# Nanobody variants against a STAS domain-containing protein

The target is a STAS domain-containing protein from Streptosporangiaceae.

Target sequence: MRATVRRRRITACADPQGFCIEGDLDRISLPALTLALASMSNSADIHVDLSGLVFIDVGGLRALVTAAARLEGDHSLILRSAPPQTRRLLDLTGWCSAPGLTLGG

Starting nanobody (VHH), numbered sequentially along the chain: QLQLVESGGGLVQAGGSLRLSCTASGSADVMGWFRQGPGKEREFVAVIRLSDGATYYVDSVKGRFTISRDNAKNTLYLQMNSLKSEDTAVYYCAAVREEDGVFQEYWGKGTRVTVSS

All structures and binding outcomes here are computed predictions, with no measurements behind them.

## Round 1: V47R/R49H

In a word, the prediction for V47R/R49H is worse, and by a wide margin. In the starting design, binder R49 hydrogen-bonds to the backbone of target A38 and M40, while binder V47 grazes target L35 and A38. The variant cannot be placed reliably, so its contacts are unknown. The starting design remains the reference, meaning the best so far.

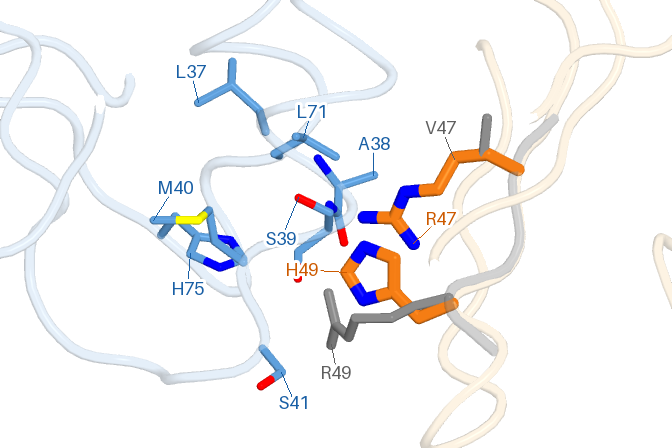
V47R/R49H overlaid on the reference pose near target L37, A38, S39, M40, S41, L71 and H75, with old side chains gray, new ones orange and target residues blue. The close-ups each come from a single predicted structure, whose polar contacts are dashed; some don't hold up in repeat predictions, and the text doesn't count them.

## Round 2: D52G/A95V

With D52G/A95V, predicted affinity for the target decreases sharply. Binder position 52 has no lasting target contact in either form, and position 95 only brushes target L35. Elsewhere, binder V47 gains contact with target A38, but binder R49 loses its hydrogen bond to that residue's backbone. The harm may therefore be indirect, and neither edit is kept.

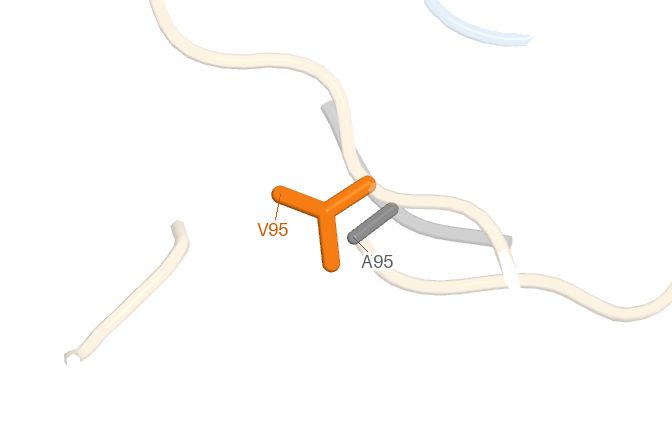
A95V, with no target residue near enough to be drawn.

## Round 3: F103Y/E105L

F103Y/E105L is expected to leave the nanobody binding more tightly. Binder Y103 keeps the phenylalanine's contacts, including a backbone hydrogen bond with target I10. Binder position 105 trades a salt bridge with target R8 for packing against target A32, and binder V30 and V47 settle against target L35. Leucine plausibly suits this nonpolar helix surface, although the edits are not tested separately. This variant becomes the reference.

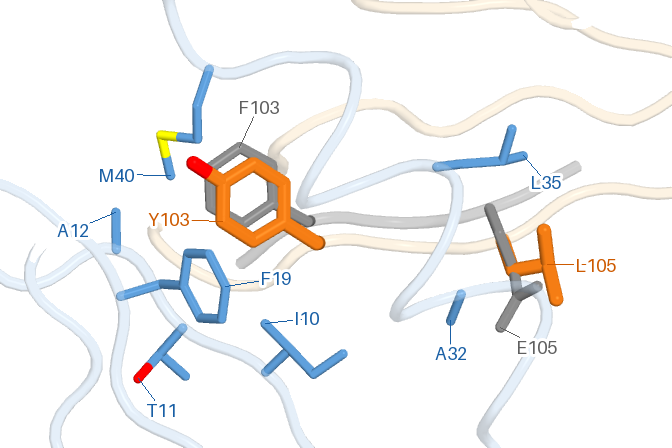
F103Y/E105L with target I10, T11, A12, F19, A32, L35 and M40.

## Round 4: V47W/R49W

Modelled engagement of the target by the V47W/R49W variant wanes greatly. In the reference, binder V47 rests against target L35 and A38, and binder R49 bonds to the target backbone nearby. No dependable complex emerges for the variant. Two tryptophans may crowd the helix, and neither offers arginine's array of hydrogen-bond donors. The reference stands.

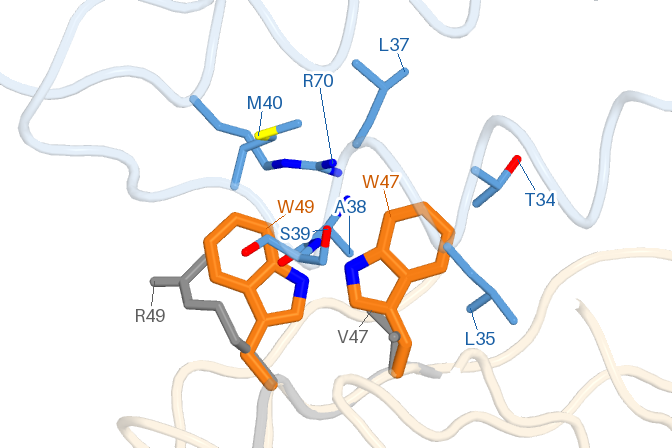
V47W/R49W overlaid on the reference pose, with target T34, L35, L37, A38, S39, M40 and R70.

## Round 5: Y103N/L105Y

If Y103N/L105Y is made, binding is predicted to be severely compromised. In the reference, binder Y103 lies against target I10, T11, A12, A36 and M40, bridging strand and helix. Asparagine is probably too small and polar for that role, while tyrosine at binder position 105 may be too bulky beside target A32. The variant has no reliable pose to confirm either idea and is dropped.

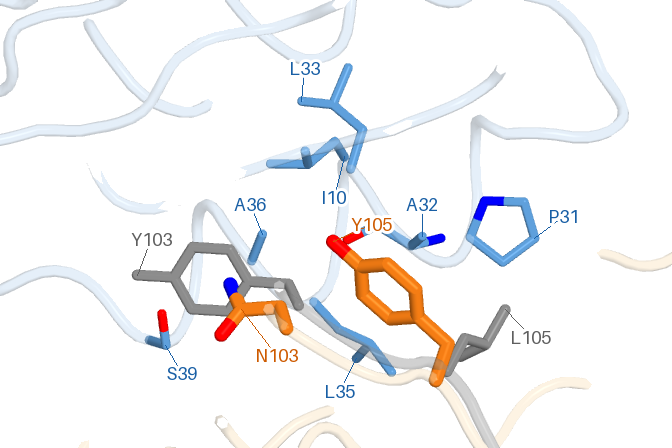
Y103N/L105Y overlaid on the reference pose, with target I10, P31, A32, L33, L35, A36 and S39.

## Round 6: Y56R/A94Y

Judged against the reference, Y56R/A94Y confers greatly diminished predicted binding. Before the edits, binder Y56 hydrogen-bonds to target N42 and leans on target R70, and binder A94 skims target L35. The variant's placement is uncertain, but arginine could repel target R70, and tyrosine may not fit the space of an alanine. The reference is unchanged.

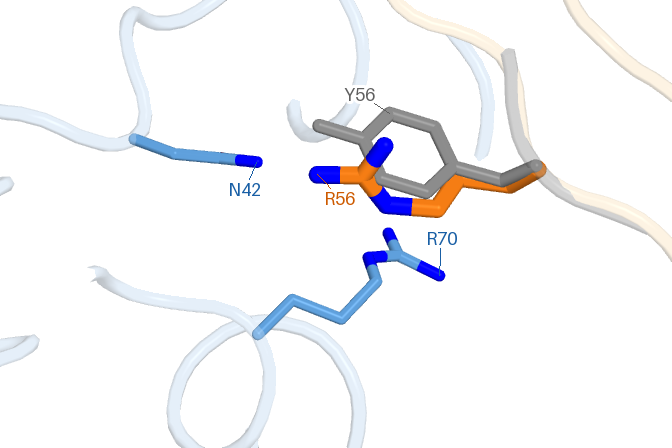
Y56R overlaid on the reference pose, with target N42 and R70.

## Round 7: Y56W/G101P

Summed up briefly, the prediction for Y56W/G101P is far worse. Binder W56 meets target A38 but gives up the tyrosine's contacts with target N42 and R70. Binder P101 loses the backbone hydrogen bond that glycine makes with target A12 and only grazes target T11. Proline lacks an amide hydrogen and restricts the backbone, which likely hinders pairing with the target strand. Both edits are discarded.

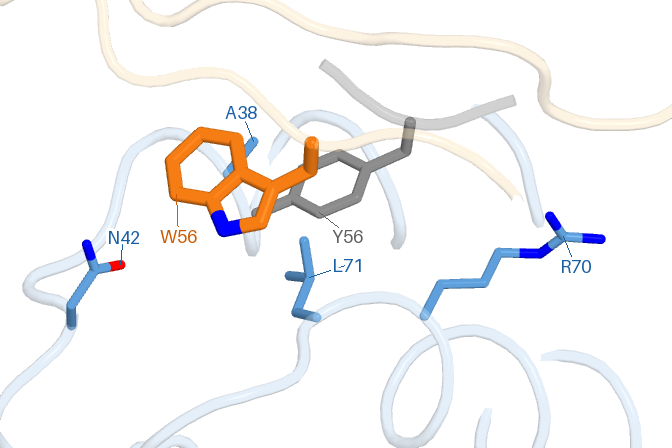
Y56W with target A38, N42, R70 and L71.

## Round 8: E98V/Y103F

With E98V/Y103F, affinity for the target is expected to increase. Binder V98 packs against target A12, which the glutamate hardly reaches. The restored binder F103 keeps the tyrosine's contacts and adds target F19, while binder L105 gains target P31 and binder V102 loses target T11. Both edits remove polar groups near nonpolar target residues, so either may contribute. This variant becomes the reference.

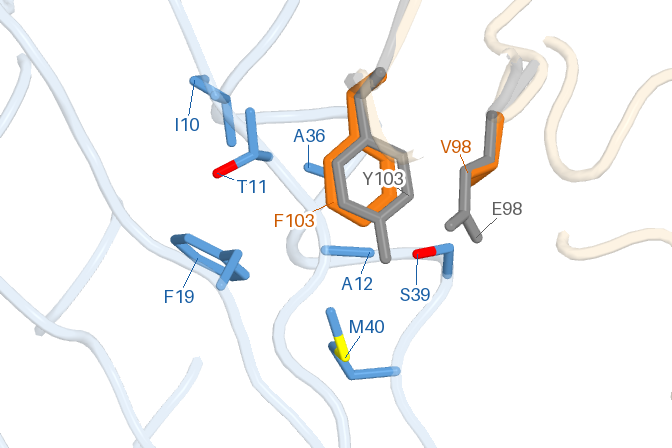
E98V/Y103F with target I10, T11, A12, F19, A36, S39 and M40.

## Round 9: V30A/V96L

V30A/V96L is predicted to leave the nanobody binding about as tightly as the reference. Binder L96 extends its packing from target L35 to A32 and A36, whereas the shortened binder A30 nearly withdraws from target L35 and S39. The gain and the loss along the helix may cancel. The reference is retained.

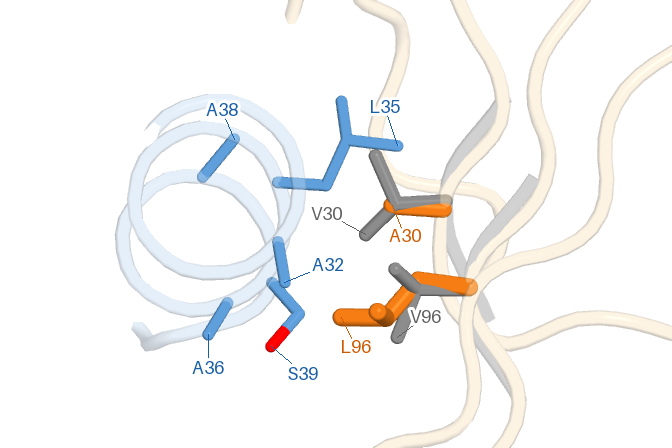
V30A/V96L with target A32, L35, A36, A38 and S39.

## Round 10: R49V/G101Q

Computed engagement of the target by the R49V/G101Q variant wanes. Binder V49 touches target A38 and S39, but its side chain cannot replace arginine's hydrogen bonds to the target backbone. Binder Q101 preserves the backbone bond with target A12, and binder L105 slips off target P31. The missing arginine bonds are a likely cause, though not an isolated one. Neither edit carries forward.

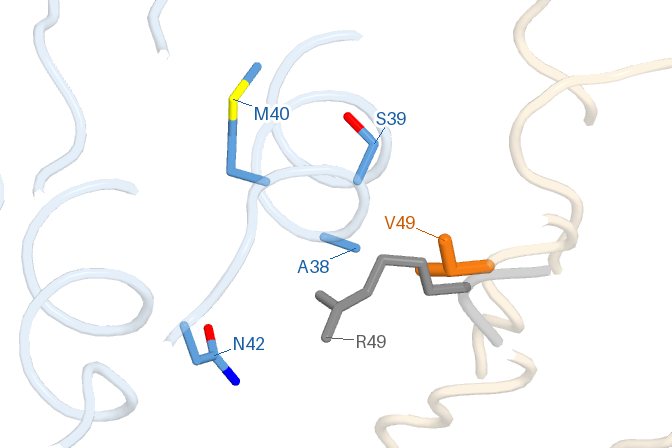
R49V with target A38, S39, M40 and N42.

## Round 11: Y56F/V102E

If Y56F/V102E is made, predicted binding is essentially untouched. Binder F56 stays against target R70 but loses the hydrogen bond to target N42 and the contact with target A38. Binder E102 adds a salt bridge with target R9 and packing against target T11. These changes may offset each other, or each may matter little. The reference stays.

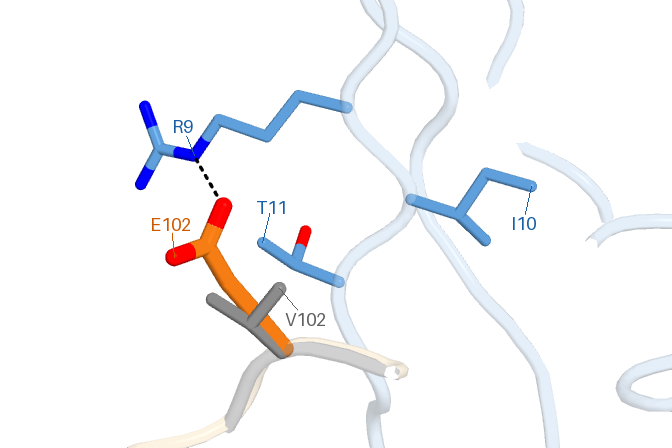
V102E with target R9, I10 and T11.

## Round 12: R49L/G101L

Compared with the reference, R49L/G101L confers much weaker modelled binding. Binder L49 contacts only target A38, with no hydrogen bonds. As in round 10, binder position 101 keeps its backbone bond with target A12, and binder L105 loses target P31. The contacts do not clearly explain why this loss is the larger one. The variant is set aside.

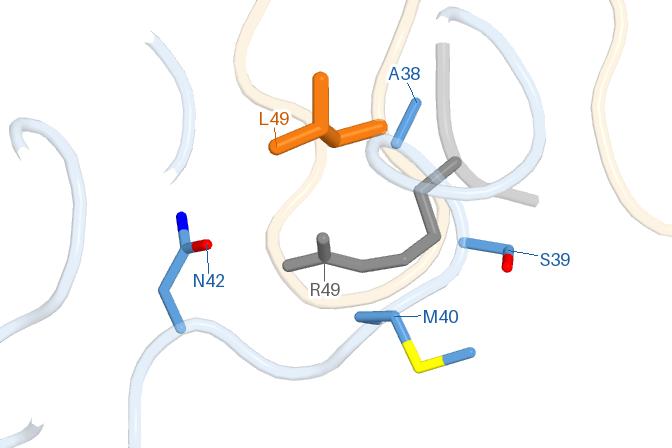
R49L with target A38, S39, M40 and N42.

## Round 13: R49M/V98F

In short, the computed verdict on R49M/V98F is far worse, and the variant has no trustworthy pose. Methionine approaches arginine's length but cannot donate side-chain hydrogen bonds to the backbone of target A38 and M40. Phenylalanine may also be too large where binder V98 meets target A12. The reference holds.

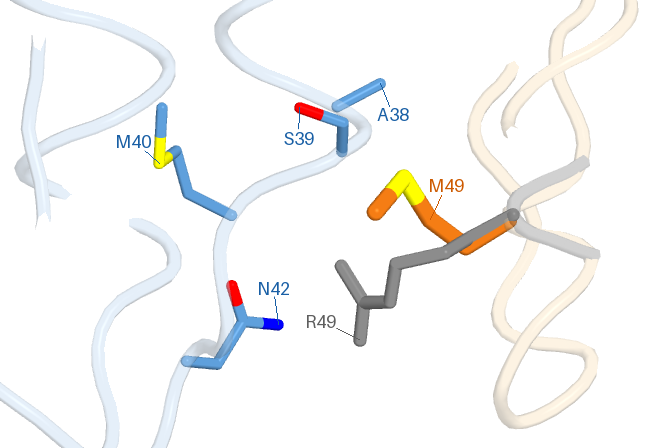
R49M overlaid on the reference pose, with target A38, S39, M40 and N42.

## Round 14: D29L/V30S

With D29L/V30S, predicted affinity increases. Binder S30 replaces valine's packing against target L35 with a hydrogen bond to that residue's backbone, and still contacts target S39. Binder L29 just reaches target S39, whereas the aspartate has no stable contact. A small hydroxyl group seems to suit this part of the helix, though removing the neighbouring charge may also help. This variant becomes the reference.

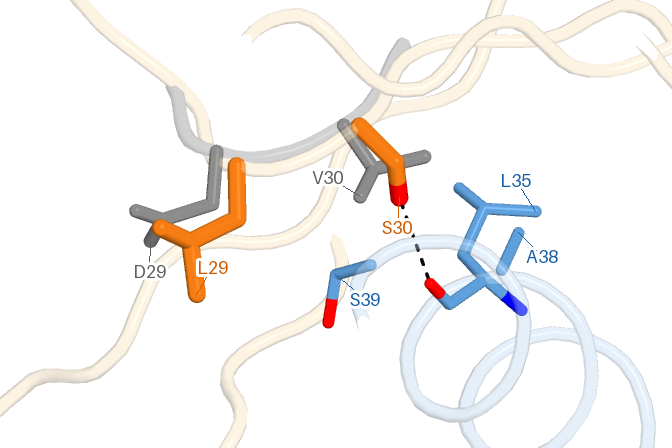
D29L/V30S with target L35, A38 and S39.

## Round 15: L50T/A54K

L50T/A54K is expected to leave the nanobody binding about as tightly as before. Binder position 50 makes no persistent target contact as either residue, and binder K54 only brushes target N42. Both positions appear peripheral, which would explain their tolerance of polar side chains. The edits are not adopted.

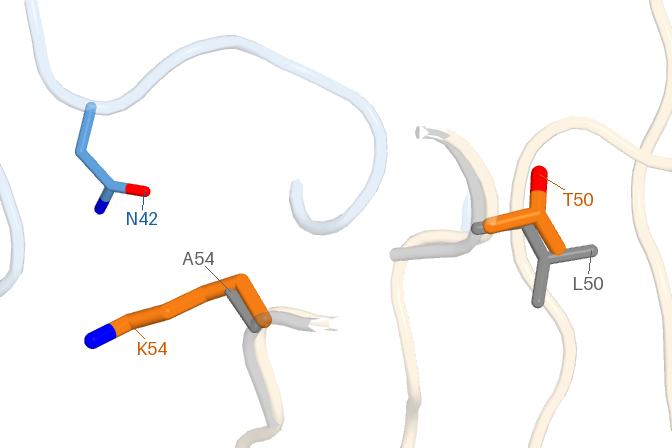
L50T/A54K with target N42.

## Round 16: R49Y/V96F

Predicted engagement of the target by the R49Y/V96F variant falls steeply. Binder Y49 lies against target A38 and R70 without reproducing arginine's hydrogen bonds. Binder F96 adds target A36 to its contact with target L35, but binder V47 loses its own hold on that leucine. The new aromatic packing apparently cannot make up for these losses, and the reference stands.

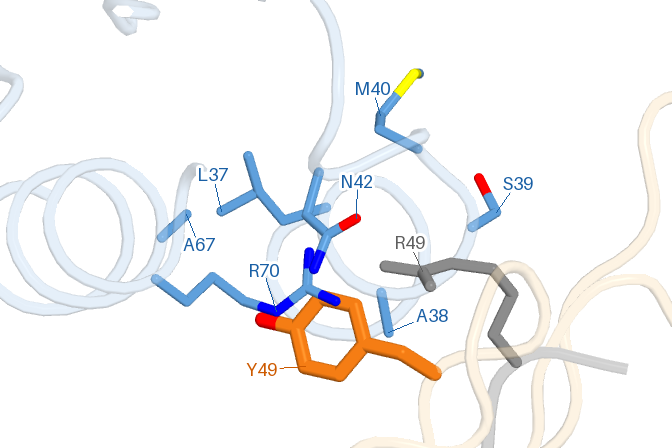
R49Y with target L37, A38, S39, M40, N42, A67 and R70.

## Round 17: G101D/L105F

If G101D/L105F is made, binding is expected to be badly compromised. Binder D101 keeps the backbone bond with target A12. Binder F105 retains target A32 but shifts from target P31 to L35, which binder V47 no longer packs against. Binder L29 gains packing against target S39, and binder S30 swaps its packing there for a hydrogen bond. The contacts leave the size of the loss unexplained, although crowding at the helix or reduced loop flexibility could contribute. Neither edit is kept.

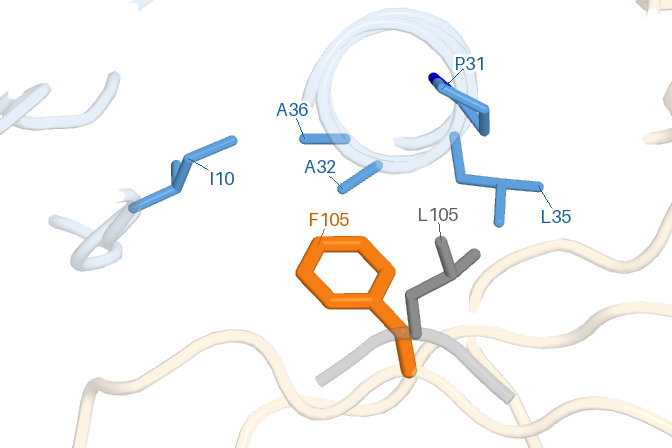
L105F with target I10, P31, A32, L35 and A36.

## The best design

The round 14 variant ranks highest, with far better predicted binding than the starting design. It differs from the start by D29L/V30S/E98V/E105L.

Final sequence: QLQLVESGGGLVQAGGSLRLSCTASGSALSMGWFRQGPGKEREFVAVIRLSDGATYYVDSVKGRFTISRDNAKNTLYLQMNSLKSEDTAVYYCAAVRVEDGVFQLYWGKGTRVTVSS

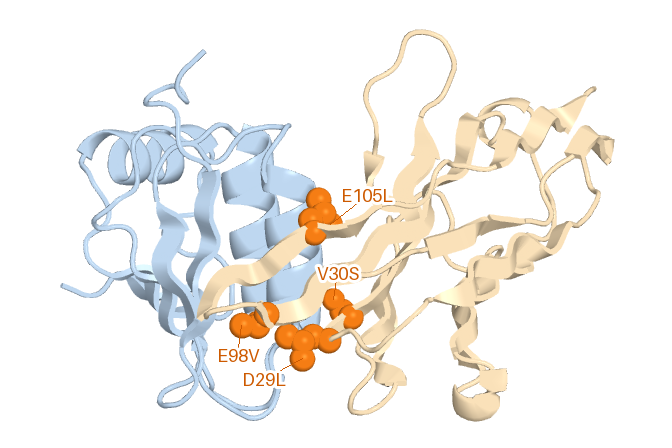
The whole final complex, with the target pale blue, the binder pale orange and the side chains that differ from the start as orange spheres.

## What the predictions favor

Along the target helix, the predictions favor a nonpolar binder surface. Binder F34, F44, V47, V96, L105 and W107 together cover target P31, A32, T34, L35 and A38. Medium-sized aliphatic side chains are preferred at binder positions 47, 96 and 105, where every variant introducing an aromatic ring ranks far worse.

Around the end of that helix, they favor hydrogen-bond donors. Binder R49 reaches the backbone of target A38 and M40, and every variant replacing it loses predicted binding. Binder S30 adds a bond to the backbone of target L35. Binder Y56 meets target N42 and R70, and phenylalanine is tolerated there alongside V102E.

At the target strand, they favor backbone pairing with nonpolar support. Binder G101 pairs with target A12, which binder V98 also packs against. Binder F103 pairs with target I10 and sets its ring between strand and helix, a role tyrosine can also fill.

The predictions argue against replacing binder R49 or G101, removing the ring at position 103, enlarging positions 47, 94 or 95, or placing arginine or tryptophan at position 56. Because the edits come in pairs, these single-position preferences remain inferences.